Side-chain swaps in a nanobody designed against a YozE SAM-like protein

The starting design is a 115-residue nanobody (VHH) modelled against a YozE SAM-like domain-containing protein from Sphingomonadaceae, or possibly one domain of it. All structures and binding outcomes here are computed, and none has been measured.

Target sequence: MQTEDQYVETRPAFGAWLLKQRDRGDWVEGIADAARADRTFPRDGDTEAVRKRLREMGADGDAFAALEDAELDWMSY

Starting design: QLQLVESGGGLVQAGGSMRLSCAASRNSPPWSMGWHRQAPGKQRELVAKIIGRDTNYADSVKGRFTISRDNTKNTVYLQMNSLKVEDTAVYYCAAKLGLISPYYWGQGTQVTVSS

In silico complex, binder last:
């Protein structure tokens, strides 16, 4: 439980940010589409939680390369 | 289920150019589309692939081949310039529907580069 609740805009959790990615035209969009279709996607997860989920799904190496790009974009948010 | 229809192969002189096309049988673009090739006596190898706007090329074709995609037609193209005899192979269109998908393959089209 947070004892101080700050309603300042901050960078969302990586999972939550990824779920909002659409209309990009790049391969990050494909990861985001898959995440939205996955009922067990860690929507408030950090980068490692999302990577673990992609691994559990059997995603290929291109998917992990796209995830790295997504992480870089997220860090600049 | 995905079907891939290739076109554009044939015979060309070394130094020439050729363009291959591959149309996918679906309304939305697959996760990845690309080209592999297999020369006689050799293993099938990746030539180029495209995922969204992101491209990847085999070292042997960089600077000579360009992959592109027309999402309105779900079609991928391979522009092959400065062709060499070593580029002679059967070229296969390949696609994956999603992150977790087997490869779907076209029937292959022969490209023959004569010296």

Residues are numbered sequentially along each chain, not by an antibody scheme. The binder's W31, in CDR1, rests against target G30, I31, D62 and A63. In CDR2, K49 forms a salt bridge with target D62, I51 lies against target W27 and D62, and R53 hydrogen-bonds to the target backbone at R24 and G25. Binder D54 meets target W27 and sits near the like charge of target D69. In CDR3, K96 pairs with target D60, L99 contacts target I31, A34 and A63, and I100 touches target M57.

Each mutant is made from the running best, initially this design, and replaces it only if predicted to bind better.

Is the I51→W mutant predicted to be worse at binding the target than the running best?

Result: Yes, it is predicted to be worse. Isoleucine fits against target W27 and D62, whereas the tryptophan mutant cannot be placed reliably on the target. The indole ring may be too bulky for that space.

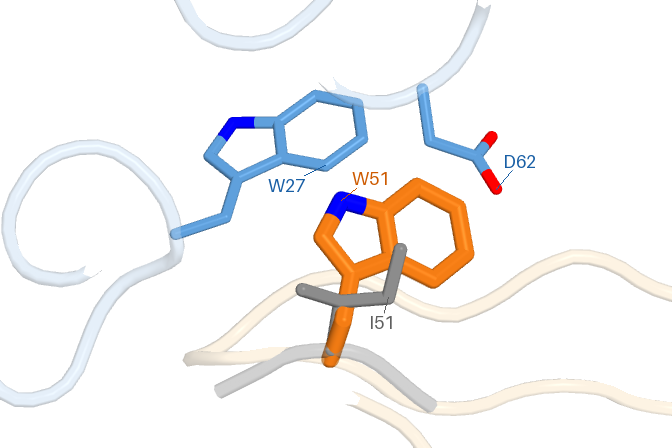
I51→W laid onto the earlier pose by target W27 and D62, with the old side chain gray, the new one orange and target residues blue. In every panel, a dashed line is a polar contact in that particular model; some don't hold up in repeat predictions, and the text doesn't count them.

Would dropping K96→R from the panel mean missing a better predicted binder?

Result: No, predicted binding declines. Lysine forms a salt bridge with target D60, and with arginine the binder's position becomes uncertain. Both are positive, so the size or shape of the charged group probably matters too.

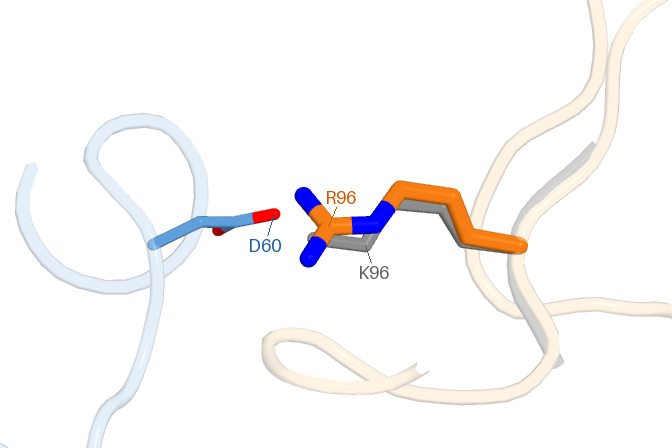
K96→R laid onto the earlier pose, beside target D60.

Is modelled binding to the target enhanced by I100→Y?

Result: Yes, modelled binding is enhanced, and this mutant becomes the running best. Isoleucine reaches only target M57, while tyrosine also covers G58 and A59. Its broad ring seems to suit the surface where the target's helix gives way to a loop.

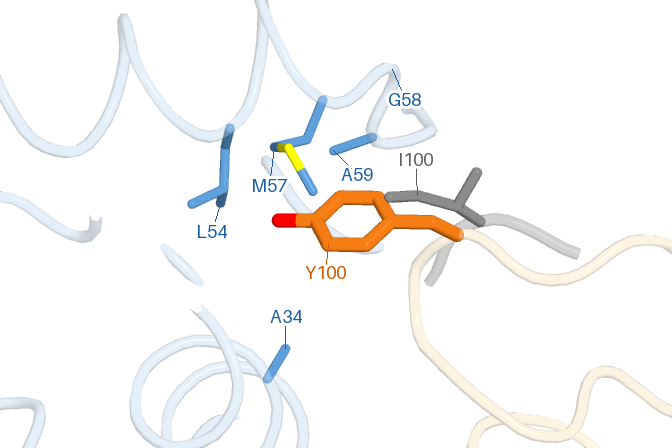
I100→Y with target A34, L54, M57, G58 and A59.

Does predicted binding get worse or better with the binder swap R53→N?

Result: Most likely neither, so R53 stays. Asparagine gives up arginine's hydrogen bond to the target R24 backbone and its packing against G25 and D26, but keeps the backbone-to-backbone bond with G25. This suggests that the long side chain adds little.

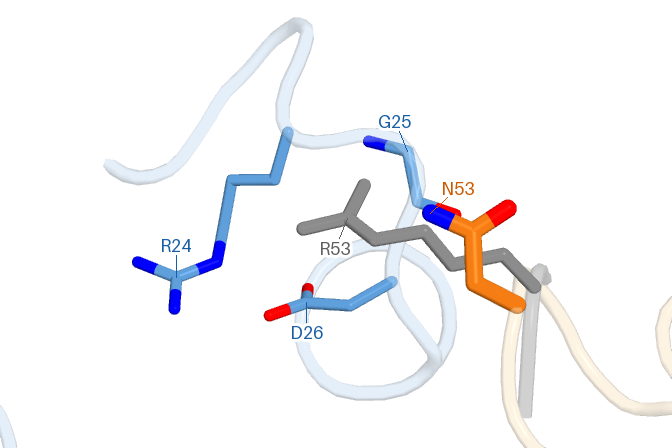
Binder R53→N with target R24, G25 and D26.

Is W31→R expected to bind the target less well than the running best?

Result: Yes, it is predicted to be far worse. Tryptophan lies among target W27, G30, I31, D62 and A63, and arginine yields no dependable binding arrangement. Despite the acidic residues nearby, a flexible, charged chain appears a poor substitute for a flat ring.

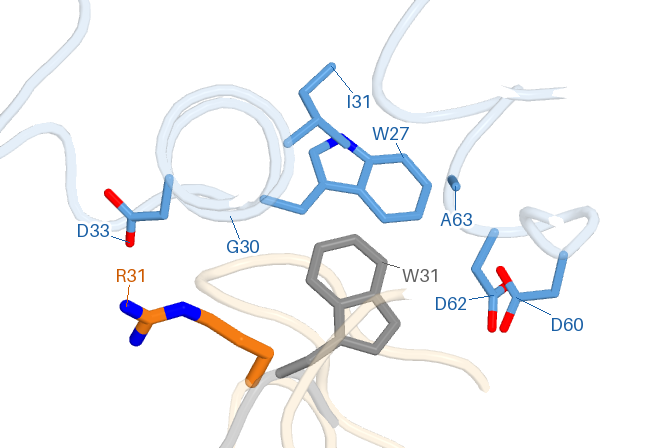
W31→R laid onto the earlier pose, among target W27, G30, I31, D62 and A63.

If L99→V were left off the panel, would a better predicted binder be missed?

Result: Yes, it is predicted to bind better and becomes the running best. Valine keeps target I31 and A34 but loses A63, while binder Y100 gains contact with target A34. Hydrogen bonds from the binder R53 backbone to target G25 and from binder D54 to target W27 disappear. These contacts do not readily explain the gain.

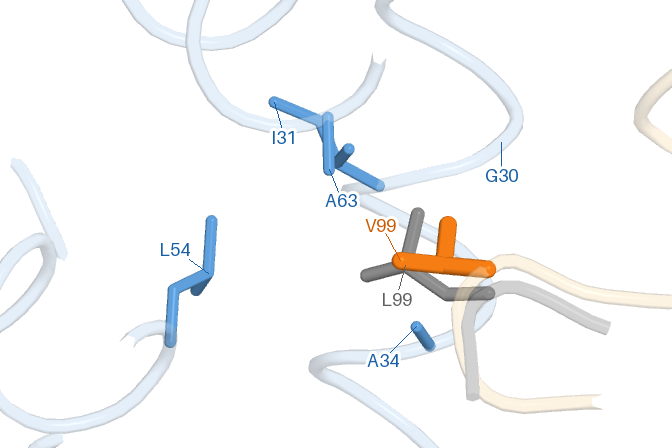
L99→V with target G30, I31, A34, L54 and A63.

Does G52→P enhance computed binding?

Result: No, computed binding is greatly diminished. Glycine, in CDR2, only grazes target G25, and the proline mutant has no trustworthy placement. With so little contact to lose, the likely cause is that proline's rigid ring forbids a loop shape that glycine allows.

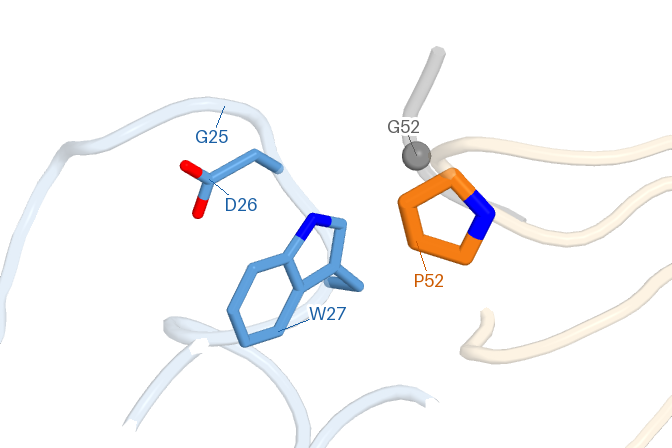
G52→P with target G25, D26 and W27.

Is binding expected to get worse or better with V99→E?

Result: Much worse, by prediction. Valine sits against the nonpolar target residues I31 and A34, and with glutamate no convincing complex emerges. Burying a negative charge there, near target D60, is probably costly.

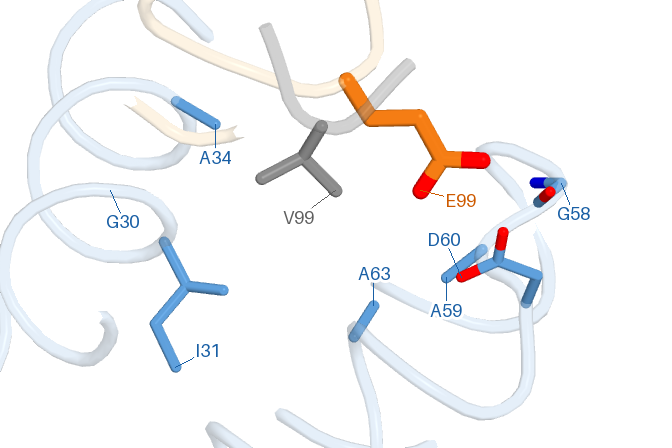
V99→E with target I31, A34, A59, D60 and A63.

Is the V99→I mutant a worse predicted binder than the running best?

Result: No, it is predicted to be better and is carried forward. Isoleucine keeps target I31 and A34, adds L54, A59 and A63, and forms a backbone-to-backbone hydrogen bond with D60. Binder W31 also gains a hydrogen bond to target D60, though it loses target I31, and binder Y100 loses target A34. Isoleucine branches close to the backbone like valine but has an extra carbon, which plausibly fills this nonpolar patch more fully.

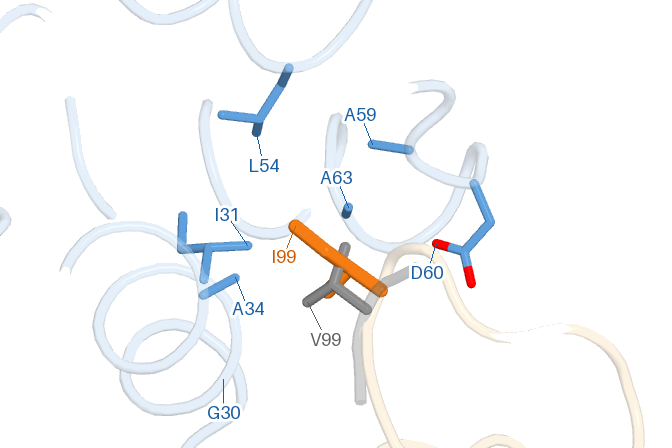
V99→I with target I31, A34, L54, A59, D60 and A63.

Would setting W31→K aside mean losing a better predicted binder?

Result: No, predicted binding declines sharply. Tryptophan now contacts target W27, G30, D62 and A63 and hydrogen-bonds to D60, while the lysine mutant finds no clear position. Lysine can donate hydrogen bonds, but presumably cannot replace the ring's surface.

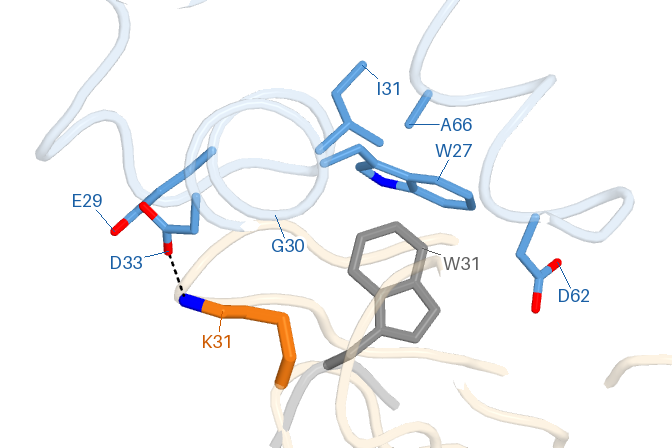
W31→K with target W27, G30, I31, D62 and A66.

Is predicted binding enhanced by Y100→F?

Result: No, it is predicted to be much diminished. Phenylalanine keeps target M57 and A59 but trades G58 for A34 and L54. Next door, binder I99 loses target L54 and its backbone bond with D60. Tyrosine's hydroxyl shows no hydrogen bond to the target, so it may act indirectly, keeping the ring where it does not disturb I99.

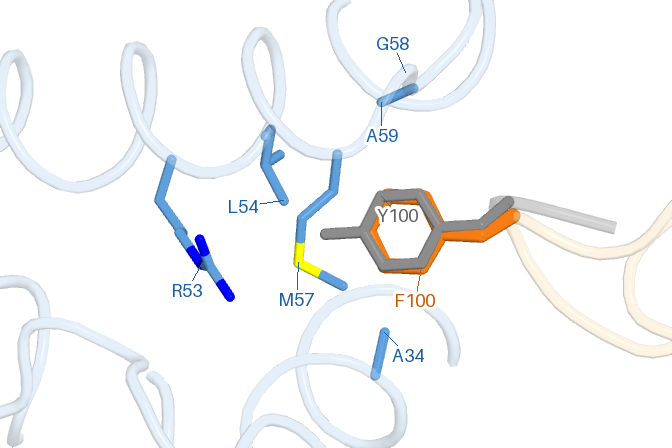
Y100→F with target A34, R53, L54, M57, G58 and A59.

Which way does modelled binding go with I51→G, worse or better?

Result: Far worse, in the model. Isoleucine leans on target W27 and D62, whereas glycine only brushes D62. Elsewhere, binder W31 loses target G30, binder R53 its hydrogen bond to target G25, and binder I99 its contact with target L54. The isoleucine seems to help seat the wider interface.

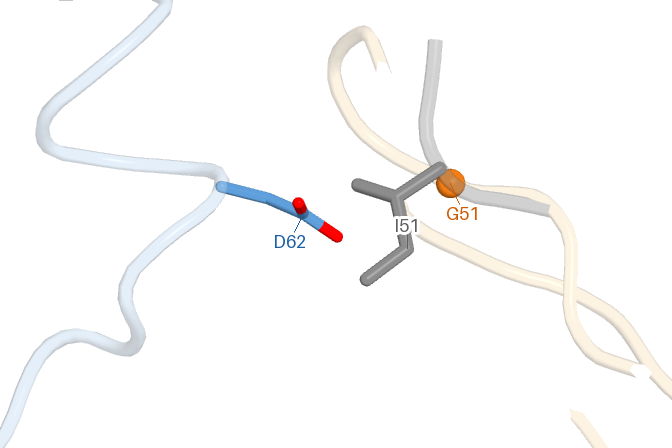
I51→G beside target D62, with the old binder laid onto the new pose.

Is W31→V computed to bind worse than the running best?

Result: Yes, it is computed to be much worse. Tryptophan's broad packing and its bond to target D60 give way to glancing contact with target W27, I31 and A66. The binder shifts, bringing its P29 onto target G25 and D26 and its I51 onto target A65, while its I51 and D54 leave target W27. Valine is nonpolar but apparently too small.

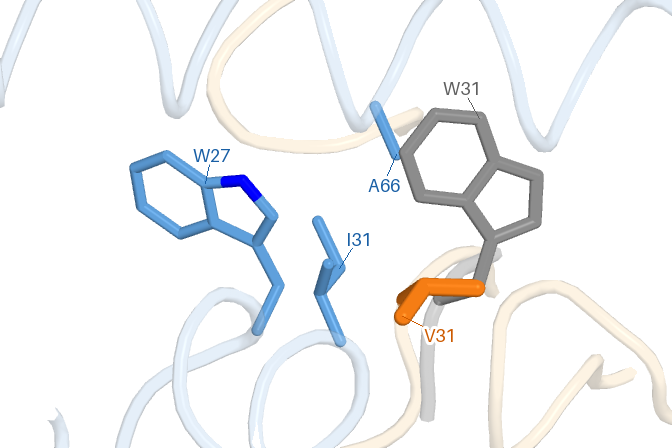
W31→V with target W27, I31 and A66, the old binder laid onto the new pose.

Would a panel without K49→S be missing a better predicted binder?

Result: No, predicted binding falls steeply. Lysine pairs with target D62, and with serine the model cannot settle on a complex. A short, neutral side chain cannot make that salt bridge, which likely explains the loss.

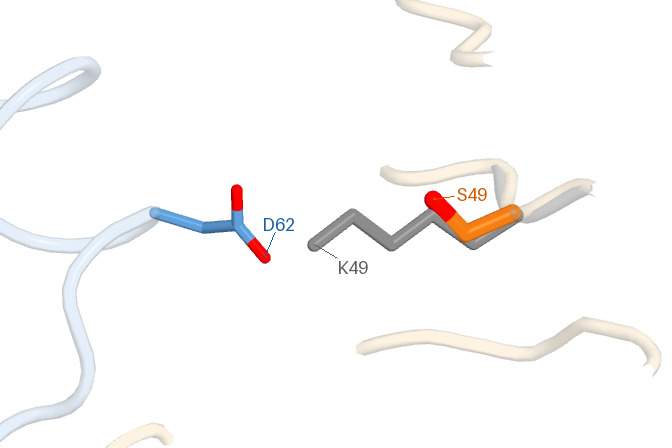
K49→S laid onto the earlier pose, beside target D62.

Does K49→L enhance modelled binding?

Result: No, modelled binding is greatly reduced, and the placement is again unreliable. Leucine offers more bulk than serine but still no charge for target D62. Together, these swaps suggest that the positive charge is what counts here.

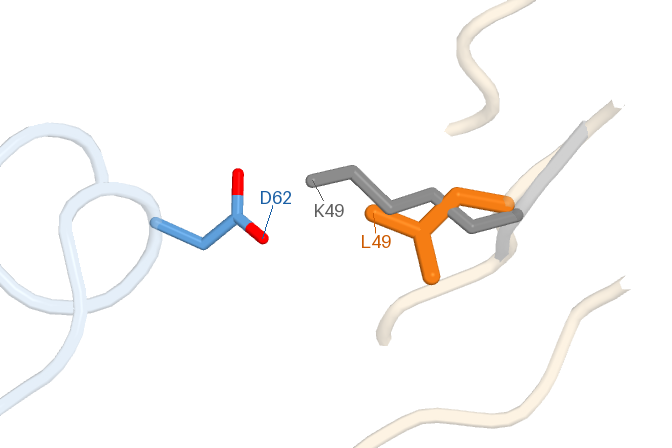
K49→L laid onto the earlier pose, beside target D62.

Does computed binding get worse or better with W31→Y?

Result: Much worse, most likely. Tyrosine retains target G30 but loses W27, D62, A63 and the hydrogen bond to D60. An aromatic ring alone seems insufficient without the size of the indole and the position of its NH group.

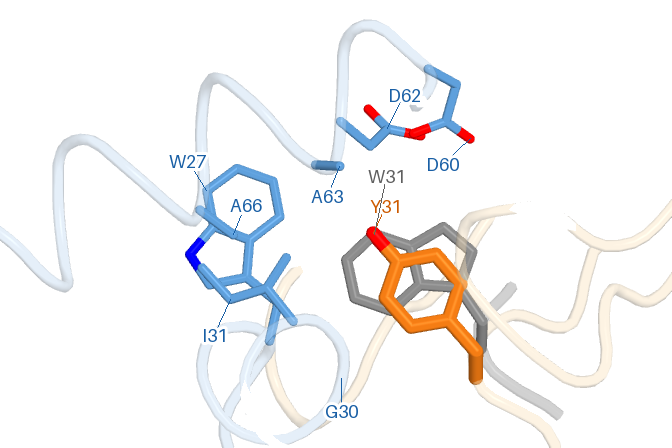
W31→Y with target W27, G30, D60, D62 and A63.

Is Y100→L predicted to be a poorer binder than the running best?

Result: Yes, it is predicted to be far poorer. Tyrosine spans target M57, G58 and A59, while the leucine mutant has no well-defined fit. A smaller, branched side chain probably cannot cover this stretch as tyrosine does.

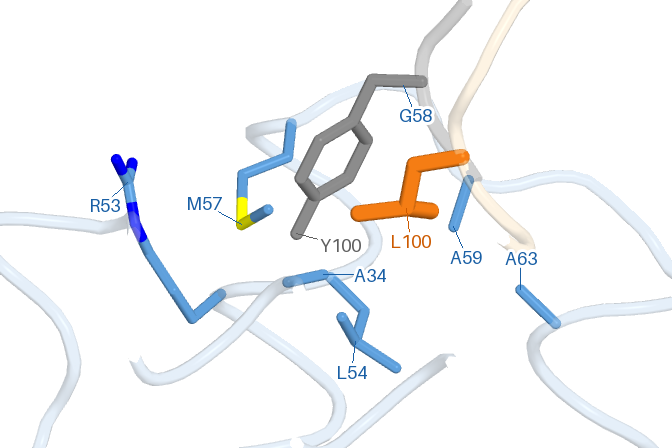
Y100→L with target A34, L54, M57, G58 and A59.

Would dropping the binder swap D54→V mean missing a better predicted binder?

Result: Yes, it is predicted to bind better and becomes the running best. Aspartate and valine both lie against target W27, so the contacts alone do not explain the difference. A nonpolar side chain may suit that ring better, and removing a negative charge may help on an acidic target.

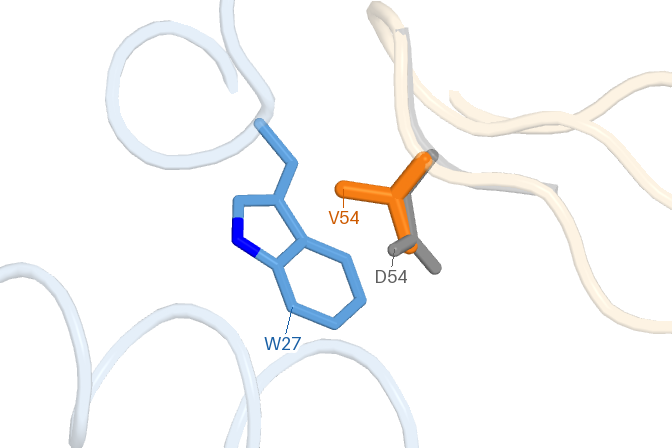
Binder D54→V beside target W27.

With V54 in the binder, is predicted binding enhanced by W31→Y?

Result: No, predicted binding is again greatly diminished. Of tryptophan's partners, tyrosine keeps only target G30. Binder R53 gains a hydrogen bond to the target R24 backbone, but binder I99 loses target L54, A59 and its backbone bond with D60. This suggests that W31 also helps hold I99 in place.

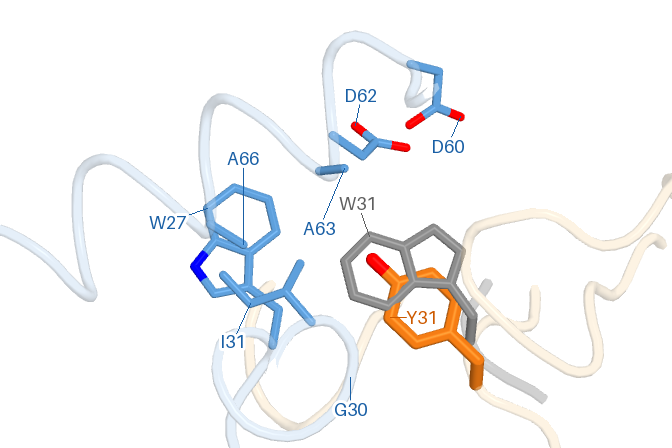
W31→Y with target W27, G30, I31, D60, D62 and A63.

The overall best carries D54→V + L99→I + I100→Y. It is predicted to bind far better than the starting design, and its interface is modelled with confidence.

Final design: QLQLVESGGGLVQAGGSMRLSCAASRNSPPWSMGWHRQAPGKQRELVAKIIGRVTNYADSVKGRFTISRDNTKNTVYLQMNSLKVEDTAVYYCAAKLGIYSPYYWGQGTQVTVSS

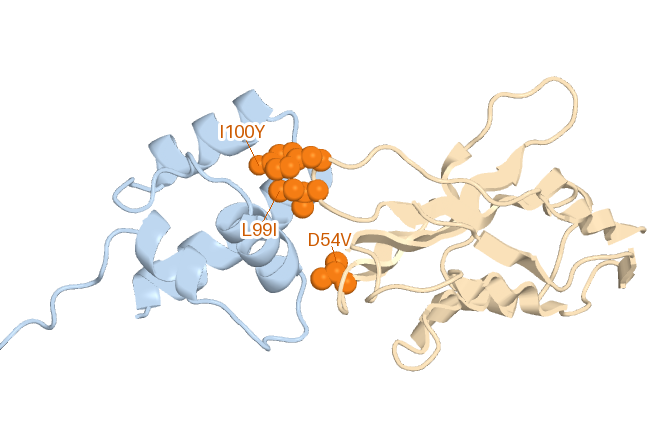
The whole final complex, with the target pale blue, the binder pale orange and the side chains that differ from the start as orange spheres.

Against this target, the predictions favor closely fitted nonpolar side chains together with lysines facing the aspartates. Binder position 31 calls for tryptophan, which lies against target W27, G30, D62 and A63 and hydrogen-bonds to D60. Isoleucine is preferred over valine and leucine at binder position 99, among target I31, A34, L54, A59 and A63. Tyrosine is preferred at binder position 100, across target M57, G58 and A59. Binder K49 and K96 supply the salt bridges to target D62 and D60, respectively.

Around target W27, the predictions favor the binder's mid-sized I51, flexible G52 and nonpolar V54, while its position 53 tolerates asparagine as well as arginine. The binder changes they disfavor are a charged or smaller residue at 31, loss of the charge at 49, tryptophan or glycine at 51, proline at 52, glutamate at 99 and leucine at 100. They also discourage assuming that similar side chains are interchangeable, since K96→R lowers predicted binding, and W31→Y and Y100→F lower it greatly.